The target is a RusA family crossover junction endodeoxyribonuclease from a Candidatus Bathyarchaeota archaeon: MARLTTGPSSAPDARRYCVMLSSLKNVLCPLSIASLFMTLNPVSPVVMALRQVKFSVIGQPVPKSRPRVVTKGKRTFAYTPKRVKEWENHIKEEAKKHFERPFDWPVVVSLVFLMPRPKSRRLDYWVTTTPDLDNLEKSVLDAMNEVAYTDDRLVVAKSSFKRYVQGEEPGVQIVVTALKDQRSLTEYDK

Our starting design is a 66-residue minibinder: NKEEIAIVLIALIIFIQHYLEWNPDPSGGSGSRSRYDRQAKEFREFFEERLKELQKMLEELLREMQ

The two are predicted to dock like this:
Amino acid sequence: MARLTTGPSSAPDARRYCVMLSSLKNVLCPLSIASLFMTLNPVSPVVMALRQVKFSVIGQPVPKSRPRVVTKGKRTFAYTPKRVKEWENHIKEEAKKHFERPFDWPVVVSLVFLMPRPKSRRLDYWVTTTPDLDNLEKSVLDAMNEVAYTDDRLVVAKSSFKRYVQGEEPGVQIVVTALKDQRSLTEYDK
Amino acid sequence: NKEEIAIVLIALIIFIQHYLEWNPDPSGGSGSRSRYDRQAKEFREFFEERLKELQKMLEELLREMQ
Repeated sequence: MARLTTGPSSAPDARRYCVMLSSLKNVLCPLSIASLFMTLNPVSPVVMALRQVKFSVIGQPVPKSRPRVVTKGKRTFAYTPKRVKEWENHIKEEAKKHFERPFDWPVVVSLVFLMPRPKSRRLDYWVTTTPDLDNLEKSVLDAMNEVAYTDDRLVVAKSSFKRYVQGEEPGVQIVVTALKDQRSLTEYDK
Repeated sequence: NKEEIAIVLIALIIFIQHYLEWNPDPSGGSGSRSRYDRQAKEFREFFEERLKELQKMLEELLREMQ
């Protein structure tokens, strides 16, 4: 089942929101031609104007539950299991190939998890068992921090989905989209 | 407010386009032979219809915000 989550953990600078909205309005002018392209090519003109980074990571997705807290004397410690750390490092290394620098602008993240399929006579498309979708999201989003975005607070919306593999390797498909018009980015590119 | 609604629509459109681009119909004209293939095709068709509606909604909303 697809999950869509919106809501910034903290509101970005209001100035950045205003610039983002102005950029979106600028893509409306050639709508009649864009409507024809949408009929022949189902890619939205508004989304095409945004900078996107798309890539996938092969490997069985590993969920990241809330950190366990271990108390030793007066101190409490959070730790991350080795399997989660290895998966996060794998995602991080793959993401580094696609980002010259992290986005420093609000982003939307889209994730599709390709989960291993247990042997069964009847195969469902939907994954309705563990791992929980939000725990799968957490490992990927944490791994991309300081690689895809300078701070994970920049993730203002996310959507995710999990399905079983069909003739393919398990993994995660990742799209990170900056809410900034590509045409205006050239003005600030050094 | 309209700005938040626009962000929600953009996020939905991004996700649906992501899914449709990277998760093509596996049958390629073979039809629905398994429960998996049938569910995948129905979900893809649902997303194709929703994409058209969401794109229209976003365009209308952005026009209203001018």

Every structure here, and every gain or loss in binding, is a computed prediction that no measurement has confirmed.

The site centres on target strands bearing Val108, Ser110, Phe161 and Val175, flanked by a helix around Val47 and a loop that includes Leu123 through Trp126. The binder brings two helices joined by a loop. Its first helix lies against the strands, while its second reaches the target's loop. Each mutant is compared with its parent, the best design so far, and every swap is in the binder.

We begin with Ile10Tyr, in the first helix, where the isoleucine rests on target Leu24. The swap is predicted to impair binding, so the parent stays. The mutant has no reliable placement on the target, and we can only guess that tyrosine is too bulky here.

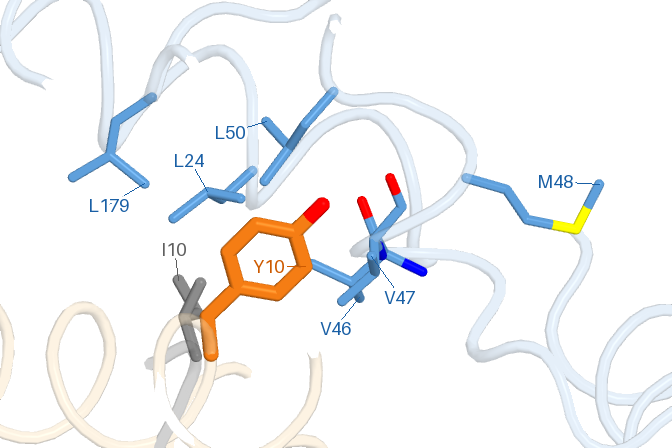
Ile10Tyr is overlaid on the parent's pose near target Leu24, Val47 and Leu50, with the old side chain gray, the new one orange and the target blue. In every panel, a dashed line is a polar contact in that particular model; some don't hold up in repeat predictions, and the text doesn't count them.

Next comes Tyr19Trp + Glu21Tyr + Asp37Gln + Phe43Leu. In the first helix, Tyr19 hydrogen-bonds to target Tyr125 and Glu21 forms a salt bridge with target Lys54. In the second, Asp37 grazes target Gln166 and Phe43 sits against target Tyr125, Trp126 and Phe161. Predicted binding is weaker, and we keep the parent. No convincing complex emerges. Removing the charge that pairs with Lys54 may contribute, but we cannot separate the swaps.

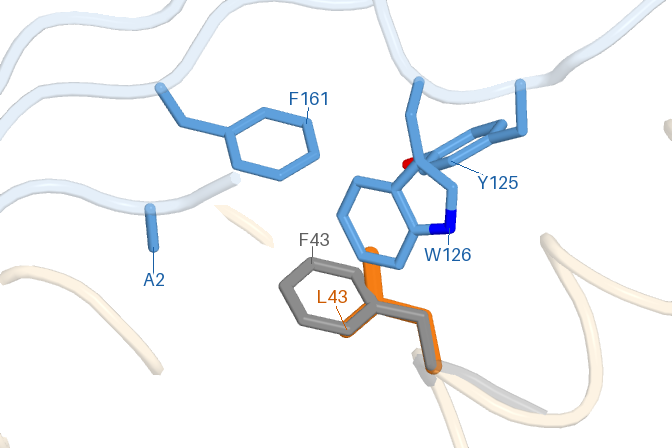
Phe43Leu is overlaid on the parent's pose beside target Tyr125, Trp126 and Phe161.

Now take Glu3Ile, near the start of the first helix, where the glutamate touches target Leu21. This mutant underperforms in silico and is set aside. Its position on the target is uncertain. Isoleucine would seem a natural neighbour for leucine, so the contacts do not explain the result.

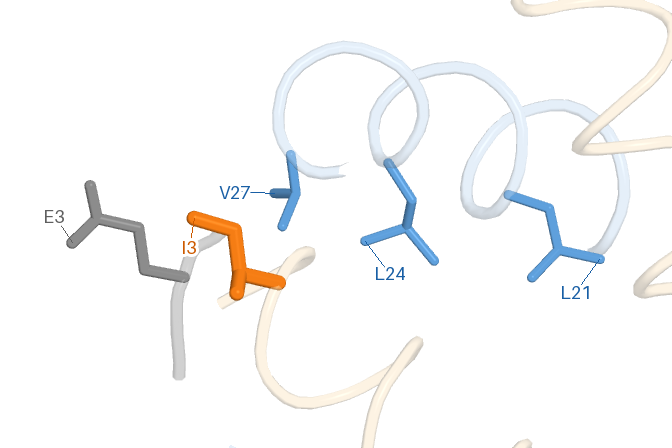
Glu3Ile is shown with target Leu21, Leu24 and Val27.

Consider Ile5Arg + Leu12Lys + Phe43Gln + Gln55Glu. In the first helix, Ile5 has no consistent partner and Leu12 touches target Leu4. In the second, Phe43 meets the target's aromatic cluster of Tyr125, Trp126 and Phe161, while Gln55 lies against target Met38 and Ser44. Predicted binding is much stronger, and all four swaps pass into a new parent.

Gln43 still leans on target Tyr125 and Phe161, and now hydrogen-bonds to Trp126. Arg5 and Lys12 make no lasting contact, Glu55 only brushes target Val43 and Ser44, and binder Glu3 leaves target Leu21. An amide may suit the cluster because it can lie against rings while satisfying a polar group, and the new charges may favor a helix face turned toward water. No single swap can claim the credit.

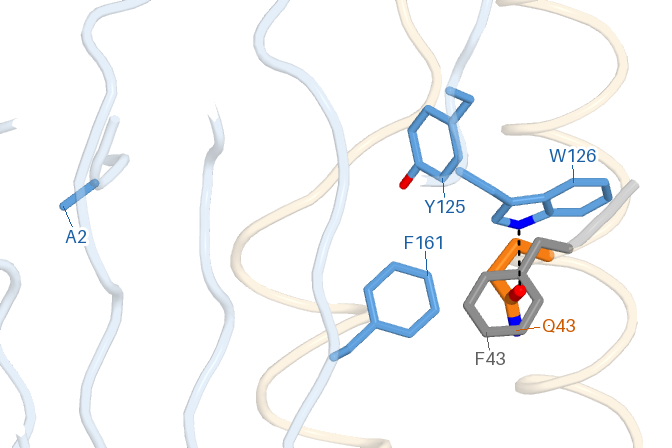
Phe43Gln appears among target Tyr125, Trp126 and Phe161.

Phe47Trp changes a second-helix residue that touches target Phe161. The modelled interface deteriorates, so phenylalanine stays. Trp47 finds no stable contact, although binder Gln43 gains packing against target Trp126. The larger ring probably cannot settle where the smaller one does.

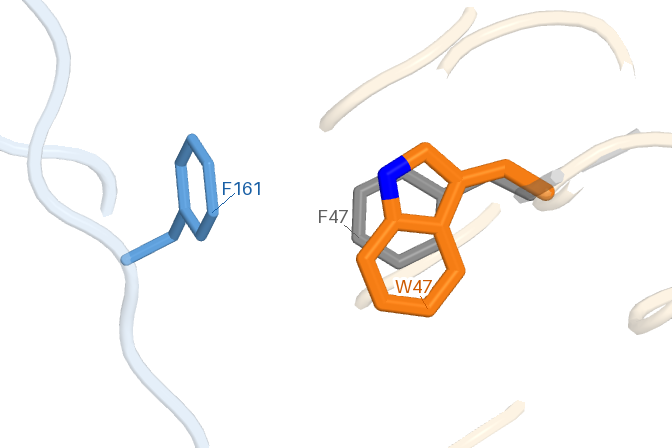
Phe47Trp is drawn beside target Phe161.

Ser32Gly takes us to the binder's connecting loop, where the serine has no regular contact with the target. The swap is predicted to improve binding, and we carry it forward. Glycine has no partner either, but the binder shifts. Its Glu42 reaches target Trp126, while its Ile13 and His18 leave target Val47 and Leu111, respectively. The effect looks indirect: glycine permits backbone angles that may let the helices seat differently.

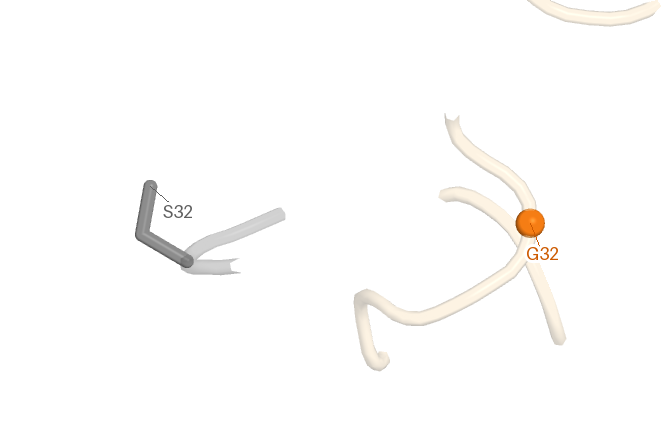
Ser32Gly is shown with the old binder overlaid on the new pose and no target residue near enough to draw.

What about Leu62Phe? In this parent, the leucine, near the end of the second helix, has no persistent target partner. Predicted binding is essentially unchanged, and we keep leucine. The binder moves and the new ring meets target Ser23 and Leu24, so added contact need not bring a predicted gain.

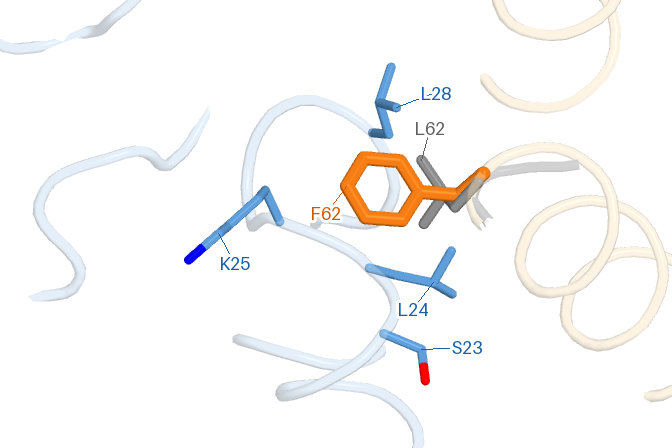
Leu62Phe appears near target Ser23, Leu24 and Leu28, with the old binder overlaid on the new pose.

Glu55Ser shortens a second-helix side chain that now rests on target Val43. The mutant is a poorer predicted binder, so glutamate remains. Serine touches target Met38 instead, and the first helix rearranges its contacts: binder Ile13 regains target Val47, for example, while binder Phe15 loses target Ser110. A longer side chain at position 55 may help set how the whole binder sits.

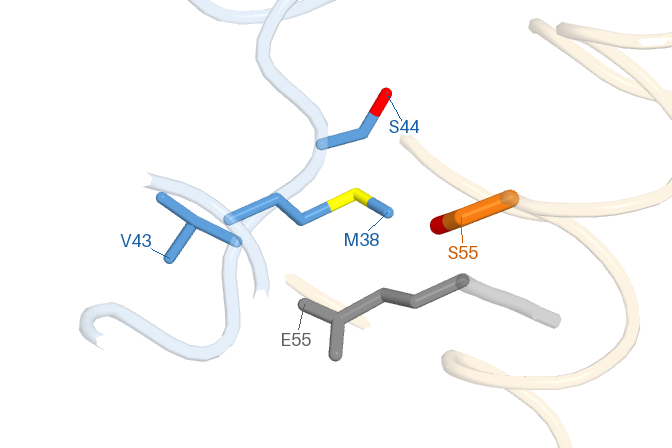
Glu55Ser is shown with target Met38, Val43 and Ser44.

With Phe15Gln we return to the first helix, where the ring lies across target Ser110, Ser159, Ser160 and Phe161. Predicted binding is much weaker, and the parent stands. In a shifted pose, glutamine hydrogen-bonds to target Ser110 and Ser159 but gives up Ser160 and Phe161. Those serines might suggest a polar partner, yet the new bonds apparently cannot replace a broad, water-excluding ring laid over the strands.

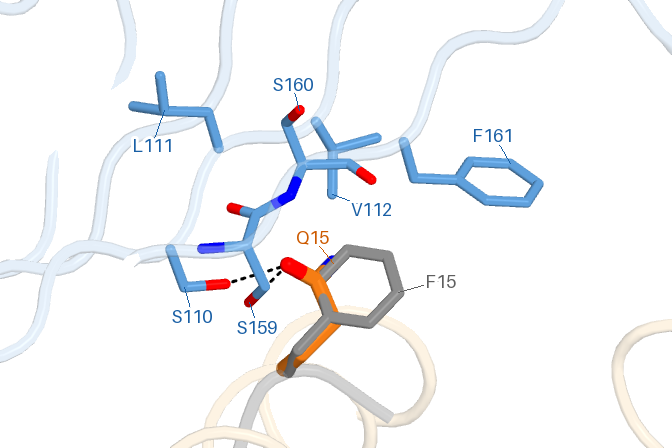
Phe15Gln is drawn against target Ser110, Ser159, Ser160 and Phe161.

Our next mutant is Glu3Ile + Ile14Tyr + His18Leu + Glu64Val. The glutamates, at opposite ends of the binder, lack steady partners. In the first helix, Ile14 touches target Thr177, and His18 lies along target Gln173, Ile174 and Val175. This combination underperforms badly in silico and is dropped. With no dependable pose, crowding at position 14 and lost polarity at 18 are only possibilities. Glu3Ile was also unfavorable alone, in an earlier parent.

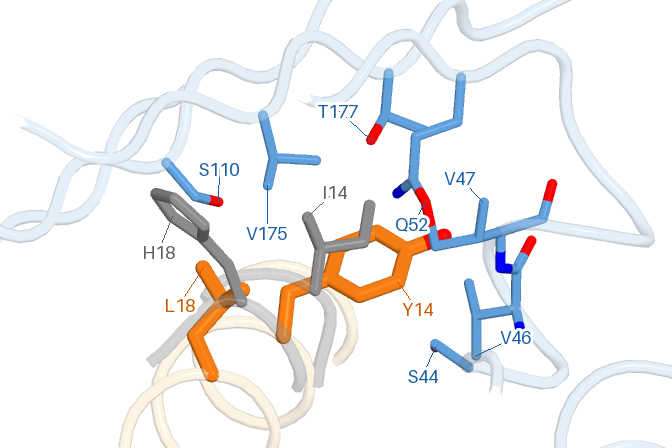
Ile14Tyr and His18Leu appear with target Val47, Gln52, Ser110, Val175 and Thr177.

Now consider Ala11Met + Arg35Lys + Tyr36Arg + Glu64Asp. Ala11 touches target Val108, and Glu64 has no fixed partner. Early in the second helix, Arg35 pairs with target Asp124. Tyr36 nestles between target residues 123 to 125 and 164 to 166, hydrogen-bonding to Arg163 and the backbones of Leu123 and Tyr164. The swaps are predicted to impair binding severely, and none is kept. The mutant cannot be placed with confidence. Losing so well connected a tyrosine is a plausible cause, though methionine could also crowd position 11.

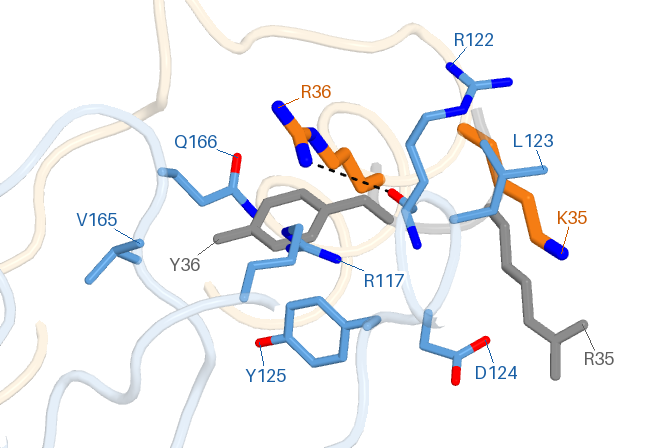
Tyr36Arg and Arg35Lys are shown near target Arg117, Leu123, Asp124 and Tyr125.

Then we have Ile10Ala + Ala11Gly + Trp22Met + Glu55Ser. Ile10 skims target Leu50, Ala11 meets target Val108, Trp22 at the end of the first helix covers target Phe55 and Gln173, and Glu55 touches target Val43. The modelled interface deteriorates, and the parent stays. In the altered pose Ala10 finds target Leu36, but Gly11 and Met22 make only glancing contacts, and Ser55 has no steady one. Thinner packing probably contributes, and Glu55Ser has already been unfavorable by itself.

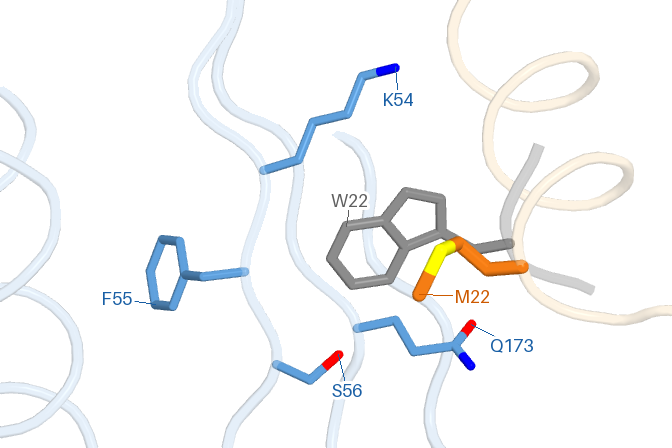
Trp22Met is drawn with target Lys54, Phe55, Ser56 and Gln173.

Tyr36Ile changes only the second-helix tyrosine that spans the target segments around Asp124 and Tyr164. Predicted binding is weaker, so we retain tyrosine. Isoleucine reaches just target Leu123 and Asp124, without the old hydrogen bonds. As the binder shifts, its Tyr19 also loses its bond to target Tyr125. A short, branched side chain seems unable to bridge this gap.

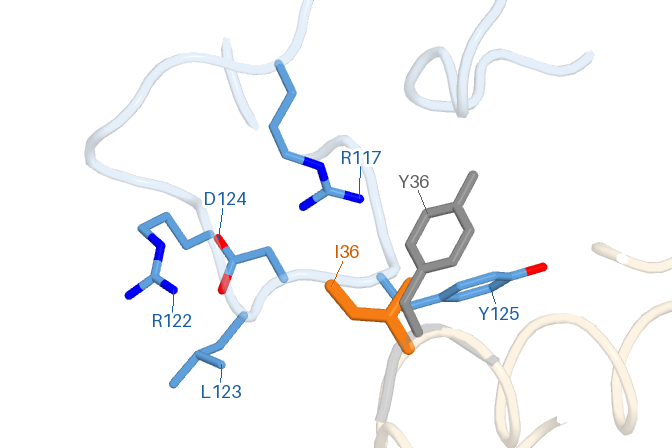
Tyr36Ile appears beside target Leu123, Asp124 and Tyr125, with the old binder overlaid on the new pose.

Take Glu21Phe + Phe47Gln + Glu59Val + Leu62Met. Glu21 makes the salt bridge to target Lys54. Along the second helix, Phe47 contacts target Phe161, Glu59 just reaches target Pro42, and Leu62 has no settled partner. This is a far poorer predicted binder, and we discard it. There is no trustworthy pose to inspect, but removing a salt bridge and an aromatic contact together could account for the loss.

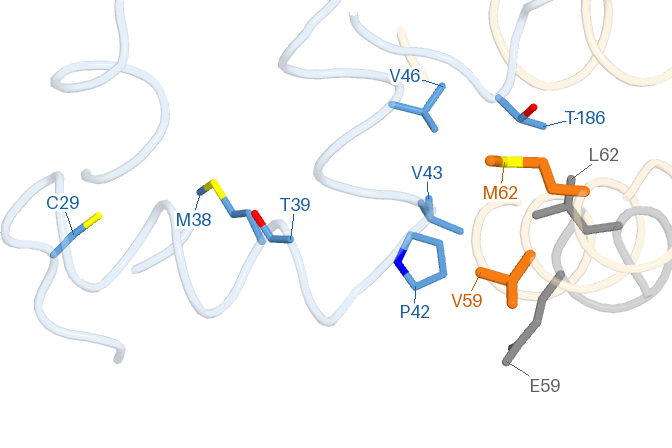
Leu62Met and Glu59Val are shown near target Met38, Pro42, Val43 and Val46.

Tyr36Trp revisits the tyrosine that bonds to target Leu123, Arg163 and Tyr164. The mutant performs about equally in silico, so the parent is unchanged. The pose adjusts, and tryptophan keeps the backbone bonds and much of the packing, though not the bond to Arg163. Set beside isoleucine, this suggests that a large aromatic ring matters more than that particular bond.

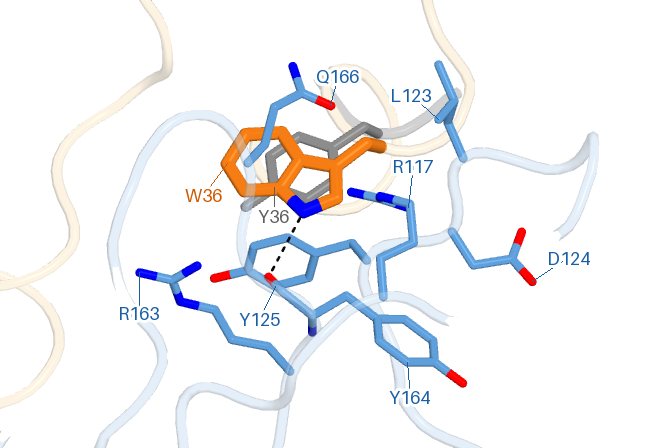
Tyr36Trp is drawn among target Leu123, Asp124, Tyr125, Arg163, Tyr164 and Gln166.

Tyr19Phe + Gln39Asp + Gln43Met + Phe47Met surrounds the target's aromatic cluster. Tyr19 hydrogen-bonds to target Tyr125, Gln39 to the backbone of target Tyr125 and Trp126, and Gln43 to Trp126, while Phe47 touches target Phe161. The modelled interface deteriorates sharply, and the parent remains. The binder shifts, with Phe19, Asp39 and Met43 still touching the cluster but making none of those bonds. Met47 loses hold of the target. The cluster appears to need polar partners as well as packing, though we cannot apportion the loss.

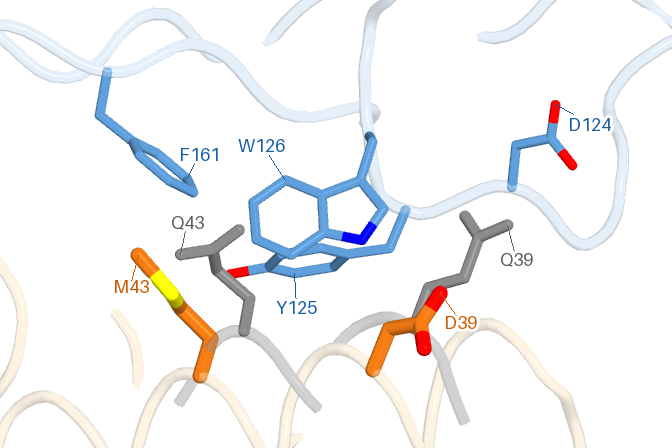
Gln43Met and Gln39Asp appear with target Asp124, Tyr125, Trp126 and Phe161.

Gln17Pro falls within the first helix, where glutamine lightly brushes target Ser44 and Val47. The mutant outperforms its parent in silico, and the swap is kept. Proline makes no sustained contact, but the binder resettles. Its Ile13 regains target Val47, its Phe15 adds target Val112, and its His18 trades packing on target Gln173 and Ile174 for a hydrogen bond to Gln52. Proline usually disrupts a helix, but here a local distortion may position its neighbours more favorably.

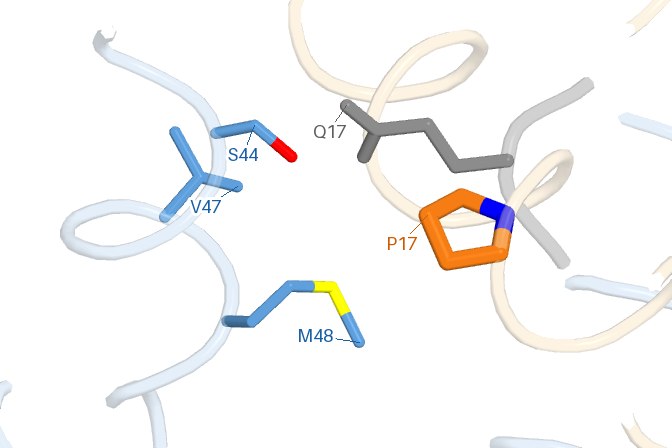
Gln17Pro is shown beside target Ser44, Val47 and Met48.

Our best design therefore carries Ile5Arg + Leu12Lys + Gln17Pro + Ser32Gly + Phe43Gln + Gln55Glu. Its interface is modelled with confidence, and its predicted binding is much stronger than that of the starting design.

Here is its sequence: NKEERAIVLIAKIIFIPHYLEWNPDPSGGSGGRSRYDRQAKEQREFFEERLKELEKMLEELLREMQ

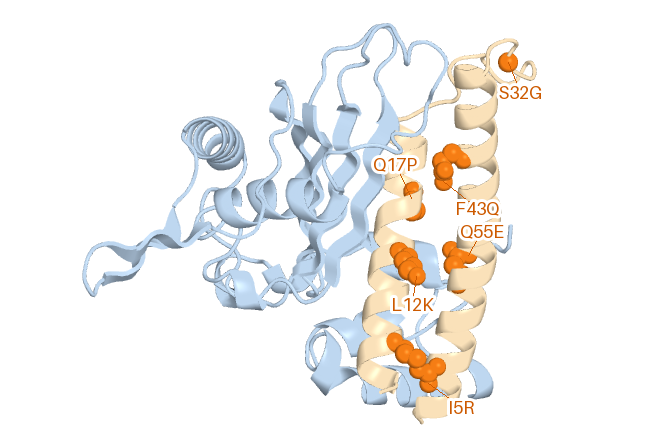
The final complex shows the target in pale blue and the binder in pale orange, with side chains that differ from the start as orange spheres.

So what does this target want? The predictions favor aromatic anchors on the binder: phenylalanine at 15 over the strands, phenylalanine at 47 beside target Phe161, and tyrosine or tryptophan at 36 against the target's loop. Around the aromatic cluster they favor side chains that both pack and hydrogen-bond, namely binder Tyr19, Gln39 and Gln43, although that evidence comes from combined swaps. Binder Ile14, His18 and Trp22 extend the modelled interface along the strands, while binder Glu21 and Arg35 complement target Lys54 and Asp124.

The predictions also favor glutamate over serine at 55, along with glycine at 32 and proline at 17, which probably act through the binder's shape. They argue against tyrosine at 10, isoleucine at 3 and tryptophan at 47, against giving up the ring at 15 or 36, and against stripping hydrogen-bond partners from the target's Tyr125 and Trp126.